Client: Which surface does this nanobody cover?

Consultant: A patch of helices, strands and loops, mixing acidic and hydrophobic side chains, on the Roadblock/LAMTOR2 domain-containing protein from Desulfomonile tiedjei.

Client: The target sequence is: MADLVLTKQSLDRIDEILGNLLGRSGAHTVLLIDKAGQLISFQGSMDQEKVASLAALTAANYGATTAIARLFGEEEFTLLFHKGKVENIHFSNVGDEYLMITIFNNNTHLGLVRLEVRKGLEEIEAMFAENLRQWFNT

The starting nanobody is: QVQLVESGGGLVRPGGSLRLSCAASGSIFNIRYMGWYRQAPGKQRELVARINGSGRTYYADSVKGRFTISRDNAKNAVYLQMNSLKPEDTAVYYCNAFKVFSAVSSYWGQGTQVTVSS

Predicted starting complex, target first:
Amino acid sequence: MADLVLTKQSLDRIDEILGNLLGRSGAHTVLLIDKAGQLISFQGSMDQEKVASLAALTAANYGATTAIARLFGEEEFTLLFHKGKVENIHFSNVGDEYLMITIFNNNTHLGLVRLEVRKGLEEIEAMFAENLRQWFNT
Amino acid sequence: QVQLVESGGGLVRPGGSLRLSCAASGSIFNIRYMGWYRQAPGKQRELVARINGSGRTYYADSVKGRFTISRDNAKNAVYLQMNSLKPEDTAVYYCNAFKVFSAVSSYWGQGTQVTVSS
Repeated sequence: MADLVLTKQSLDRIDEILGNLLGRSGAHTVLLIDKAGQLISFQGSMDQEKVASLAALTAANYGATTAIARLFGEEEFTLLFHKGKVENIHFSNVGDEYLMITIFNNNTHLGLVRLEVRKGLEEIEAMFAENLRQWFNT
Repeated sequence: QVQLVESGGGLVRPGGSLRLSCAASGSIFNIRYMGWYRQAPGKQRELVARINGSGRTYYADSVKGRFTISRDNAKNAVYLQMNSLKPEDTAVYYCNAFKVFSAVSSYWGQGTQVTVSS
């Protein structure tokens, strides 16, 4: 199923969704990654060398926190968020195979970021569902 | 690999214009984004503008409305039109090409100096 997301057209659409999310949320960087830490798409001001490293680290972080959640009988925690003095990182699932990582500072706040991330998730998931239907209807 | 060759930098007075060019060669079929970064002495390198294969653009707030990134796919080239230049735009400007799903994600040009001074 990874190939359904990774067409040029799908990647261009994801870039648009992330760009709009960035503008509406006030976040400075947003990534879409797979659970293995591969970078799919990103938008924002962070240097891409840092973005590539962040993709690997946040995938590992998510995997560890999911394992912790399962010790408590949870499939996953419903909010995963790291608050720093300046930089904050919000995690969200996109379907079963991807993560959205949103990085923001004091120019915005978690409530707005969560709202706009949810809108972006719905757009991406709708795109995944349409691509999957098209594949099975051939 | 990917080679990037920049041109178009120079000295210009405040309010002036410059056009930077970047030609890409080599294994370019997997490039997802191309763009321009800049680095002033003593500062971190910062994104100026980025463009994807279908023409979607991203600009840093400090350059919106003054700079325009464009792409010529036939020439495998990216351009940065810089208008209404200010002294704070003085920096080395680097062309960048970025691949996703690659062990080497980023390729950089050697940089071209832009100086905005009276």

Consultant: All structures and binding effects here are computed predictions, not experimental findings. Numbering is sequential along each chain, and residues are the binder's unless marked as the target's.

Client: What about Arg32Met + Tyr33His + Tyr58Asp? Arg32 forms salt bridges with target Asp12 and Asp15, Tyr33 hydrogen-bonds to target Asp15 and Ser41, and Tyr58 touches target Gly44.

Consultant: This candidate is predicted to weaken binding. No reliable pose emerges, but losing positive charge and adding negative charge probably suits this acidic surface poorly.

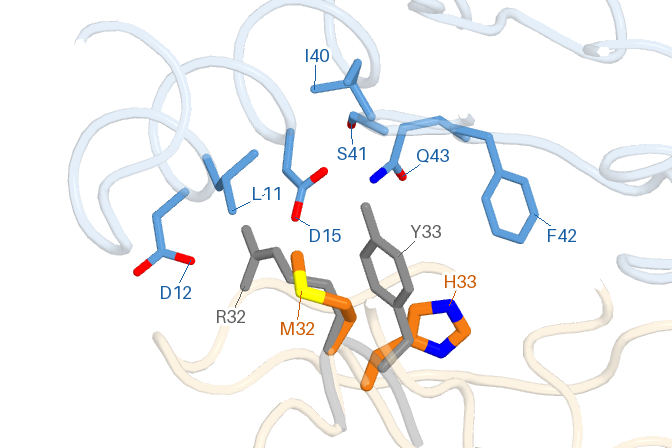
Arg32Met + Tyr33His overlaid on the earlier pose, with old side chains gray, new ones orange and target residues, including Asp12 and Asp15, blue. The close-ups each come from a single predicted structure, whose polar contacts are dashed; the text follows the consensus of the predictions, so the two can differ.

Client: And Ser54Ala + Arg56Asn? Ser54 touches target Asp12, while Arg56 meets target Gly19 and hydrogen-bonds to target Asn20.

Consultant: Predicted affinity decreases, with no dependable pose to explain why.

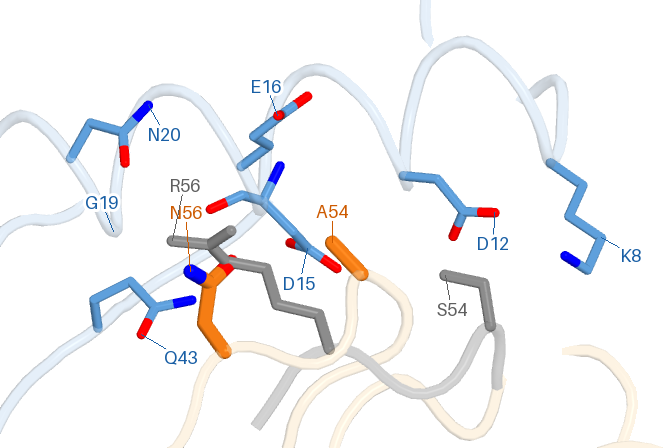
Ser54Ala + Arg56Asn near target Asp12, Gly19 and Asn20.

Client: How about Asn52Asp + Phe101Leu + Ser102Gly? Asn52 hydrogen-bonds to target Asp15. In CDR3, Phe101 contacts target Leu6 and Ile40, and Ser102 has no steady partner.

Consultant: It comes out ahead in the prediction and becomes the running best. Asp52 hydrogen-bonds to target Gln43, while the Leu101 and Gly102 backbones bond to target Leu39 and Gln38, respectively. These gains may outweigh repulsion between Asp52 and target Asp15.

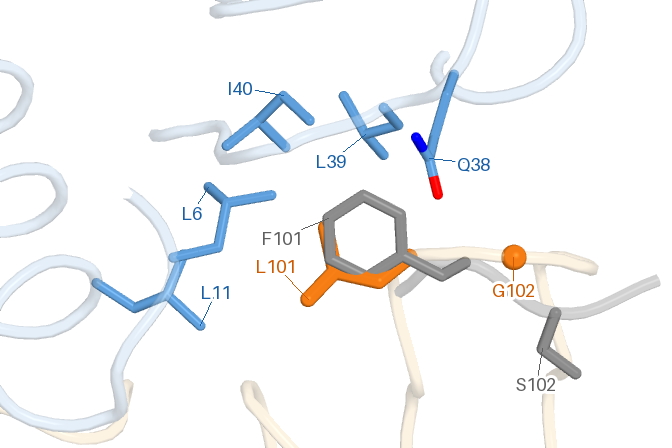
Phe101Leu + Ser102Gly near target Gln38, Leu39 and Ile40.

Client: Arg56Ile + Tyr58Asp changes CDR2 residues touching target Gly19, Asn20, Gly44 and Ser45. What happens?

Consultant: It is expected to hurt binding badly. The pose is uncertain, though lost hydrogen bonding and a more negative charge are plausible causes.

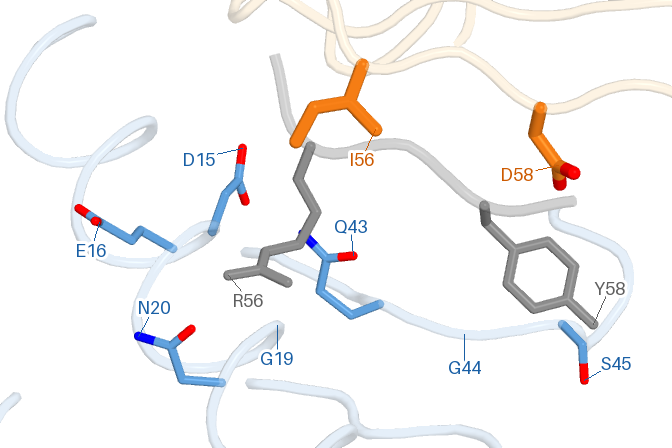
Arg56Ile + Tyr58Asp near target Asn20, Gly44 and Ser45.

Client: What of Ser54Ala + Ser105Lys? Ser54 rests against target Asp12, and Ser105 lacks a lasting contact.

Consultant: Predicted affinity increases, so both mutations stay. Ala54 keeps that contact, and Leu101 reaches target Leu11. Lys105 finds no partner, though its charge might complement the target from a distance.

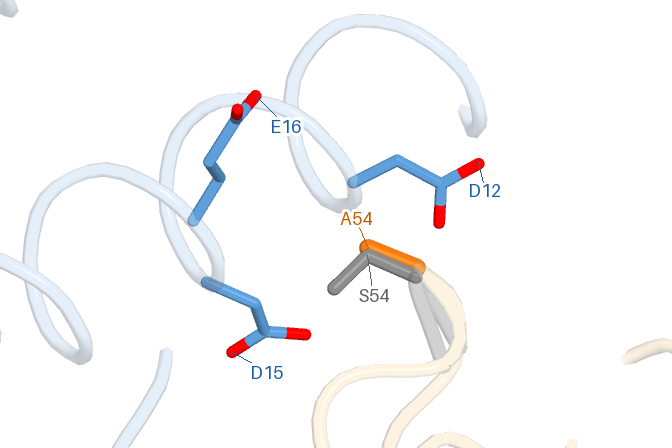
Ser54Ala near target Asp12, Asp15 and Glu16.

Client: And Arg56Asn + Leu101Phe + Gly102Ala? Arg56 bonds to target Asn20, Leu101 meets target Leu11, Leu39 and Ile40, and Gly102 grazes target Gln38.

Consultant: Predicted binding is about level, so the running best stands. Asn56 bonds to the backbone of target Asp15 and Phe101 reaches target Leu6, but Tyr33 loses target Asp15. Gains and losses may cancel.

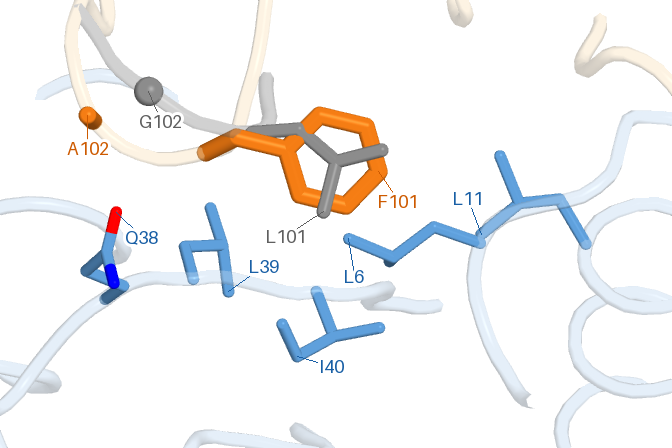
Leu101Phe + Gly102Ala near target Leu6, Gln38 and Ile40.

Client: What does Ala54His do, where alanine touches target Asp12?

Consultant: It falls far behind in the prediction. Without a trustworthy pose, the cause is unclear.

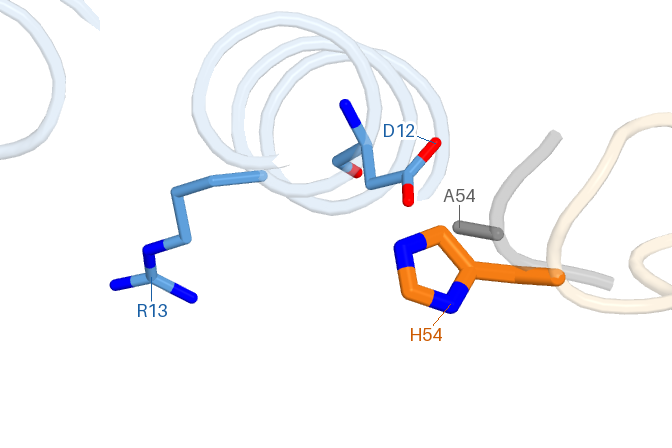
Ala54His near target Asp12 and Arg13.

Client: How does Asn30Gly + Asp52Ser + Arg56Asn fare? Asn30 has no steady partner, Asp52 bonds to target Gln43, and Arg56 to target Asn20.

Consultant: Predicted affinity hardly moves, and the candidate is set aside. Ser52 loses the bond to target Gln43, and Leu101 loses target Leu39 and Ile40. Asn56 bonds to the backbone of target Glu16, which, with less repulsion at position 52, may compensate.

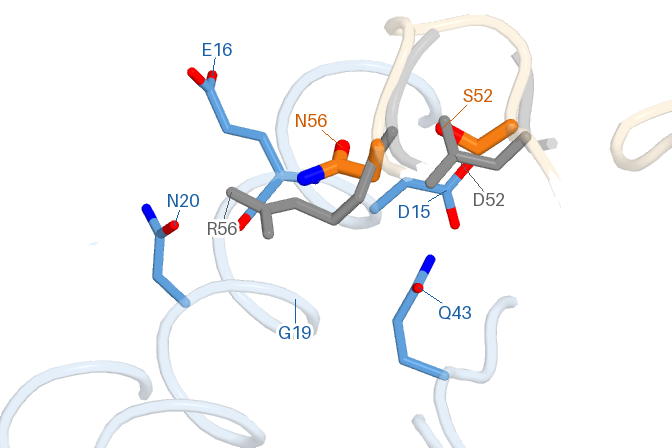
Asp52Ser + Arg56Asn near target Asp15, Glu16 and Gln43.

Client: And Ile28Thr + Val104Ala? Ile28 in CDR1 makes no consistent contact, while Val104 in CDR3 touches target Ala52.

Consultant: The pair is expected to help binding and is carried forward. Thr28 stays unengaged, Ala104 only brushes target Ala52, framework Tyr37 settles against target Gln48, and Leu101 loses target Leu11. These shifts don't clearly explain the gain.

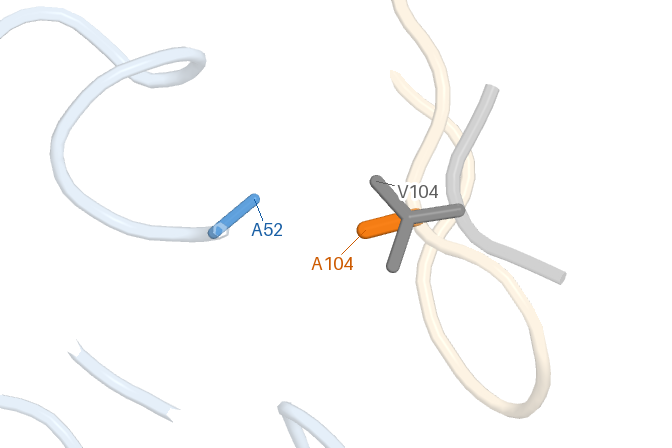
Val104Ala beside target Ala52.

Client: What about Tyr58Phe + Val100Leu + Gly102Thr? Tyr58 covers target Gly44 and Ser45, Val100 touches target Leu39, and Gly102's backbone bonds to target Gln38.

Consultant: Predicted affinity decreases. Phe58 and Leu100 keep those contacts, but Thr102 merely skims target Gln38, and Leu101 loses its backbone bond to target Leu39. CDR3 may fit less well.

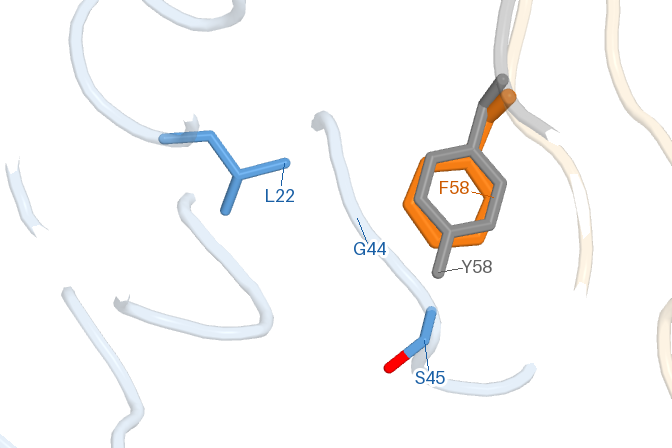
Tyr58Phe near target Leu22, Gly44 and Ser45.

Client: And Arg56Asn + Phe98Ser? Arg56 bonds to target Gly19 and Asn20, while Phe98 nestles among target Leu39, Phe42 and Gln48.

Consultant: This is predicted to weaken binding greatly, and no convincing pose emerges. Since some other candidates tolerate Asn56, losing the aromatic ring is the likelier cause.

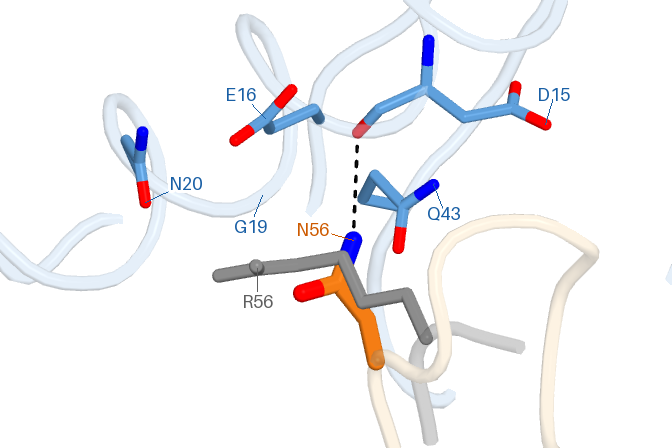
Arg56Asn near target Gly19 and Asn20.

Client: What about Arg56Asn + Gly102Ala + Ala103Gly? Arg56 has those same bonds, Gly102 bonds to target Gln38, and Ala103 has no regular partner.

Consultant: It comes out ahead in the prediction and becomes the running best. Gly103 takes over the bond to target Gln38. Asn56 and Gly53 bond to target Asp15 as Tyr33 releases it, and Ala54 gains target Asp15 and Glu16. CDR2 may sit more snugly, though no single mutation can be credited.

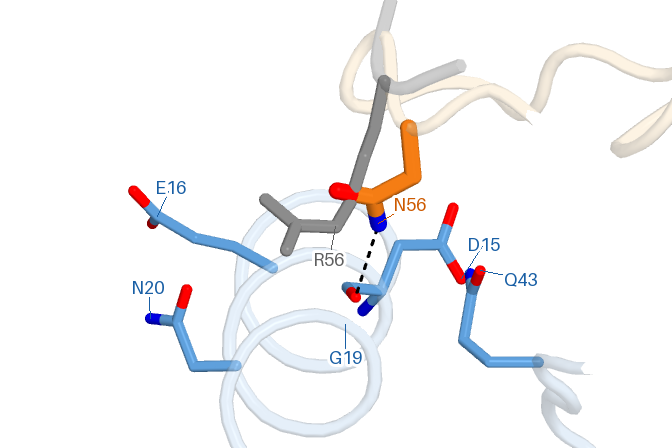
Arg56Asn near target Asp15, Glu16 and Gln43.

Client: And Ala54Tyr, where alanine now touches target Asp12, Asp15 and Glu16?

Consultant: It is predicted to strengthen binding and is kept. Tyr54 retains those contacts and hydrogen-bonds to target Glu16 and, through its backbone, target Asp15, probably explaining the gain. Histidine's poor showing may reflect its chemistry or the earlier Arg56 setting, rather than bulk alone.

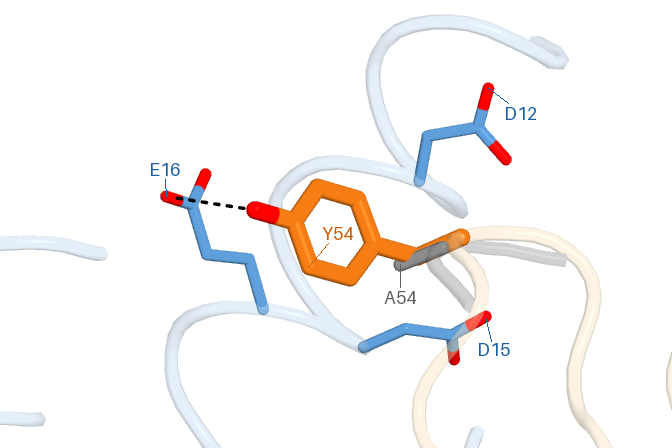
Ala54Tyr near target Asp12, Asp15 and Glu16.

Client: What does Asn56Leu do? Asn56 bonds to the backbone of target Asp15 and touches target Gln43.

Consultant: Predicted affinity decreases sharply. Leucine still touches target Gln43, but its side chain cannot hydrogen-bond, suggesting that polarity matters here.

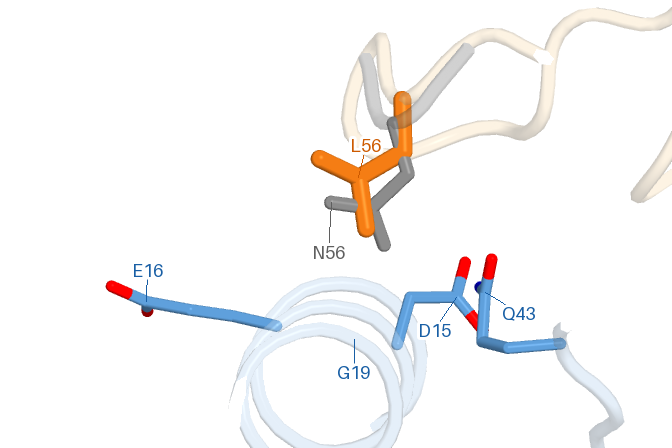
Asn56Leu near target Asp15 and Gln43.

Client: And Arg32Glu + Asn96Met + Phe98Val? Arg32 pairs with target Asp12 and Asp15, Asn96 bonds to target Gln48, and Phe98 contacts target Leu39, Phe42 and Gln48.

Consultant: It is expected to hurt binding severely. The pose changes: Glu32 has no steady partner, Met96 meets target Trp135, and Val98 meets target Leu4 and Trp135. Charge reversal and lost packing plausibly undo the original fit.

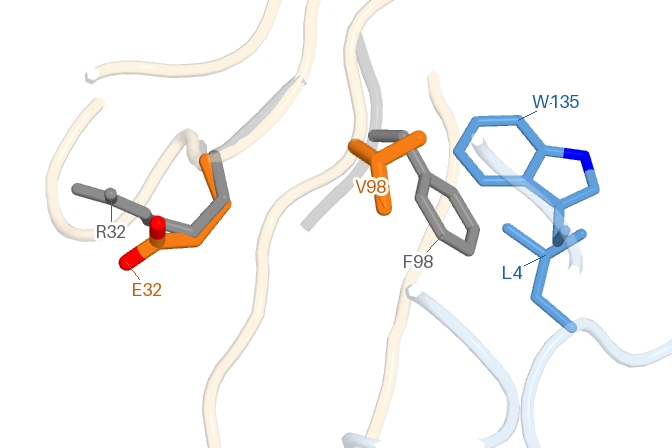
Arg32Glu + Phe98Val, with the old binder overlaid on the new pose and target Leu4 and Trp135 drawn.

Client: Which design is best overall?

Consultant: The Ala54Tyr candidate, far ahead of the start in the prediction and with a confidently modelled interface. It carries Ile28Thr + Asn52Asp + Ser54Tyr + Arg56Asn + Phe101Leu + Ser102Ala + Ala103Gly + Val104Ala + Ser105Lys.

Its sequence is: QVQLVESGGGLVRPGGSLRLSCAASGSTFNIRYMGWYRQAPGKQRELVARIDGYGNTYYADSVKGRFTISRDNAKNAVYLQMNSLKPEDTAVYYCNAFKVLAGAKSYWGQGTQVTVSS

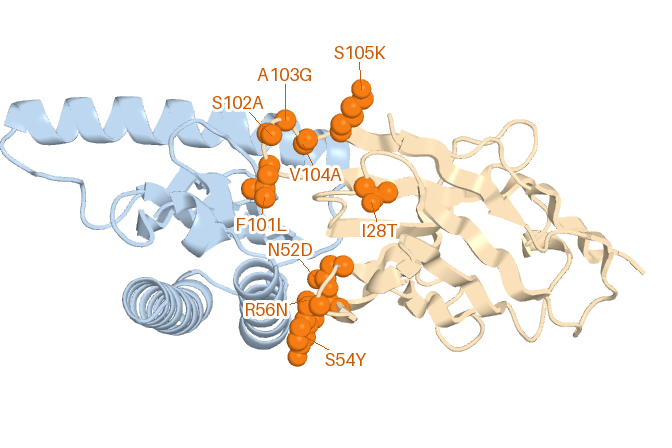
The final complex, with the target pale blue, the binder pale orange and changed side chains as orange spheres.

Client: So what does this target want from a binder?

Consultant: Along the target's acidic helix, the predictions favor positive Arg32, tyrosine at 54 and a hydrogen-bonding side chain at 56. Tyr54 and Asn56 have the clearest support, from single mutations.

Around target Leu39, Ile40 and Phe42, they favor aromatic Tyr33 and Phe98 and hydrophobic Val100 and Leu101. Small residues at 102 and 103 accompany backbone bonds to target Gln38 and Leu39, while polar Tyr37, Asn96 and Ser106 engage target Gln48.

They disfavor aliphatic residues at 56 and, at least alongside Arg56, histidine at 54. Acidic residues at 32 or 58, a small side chain at 98 and threonine at 102 also look worth avoiding, though each appears only with other mutations.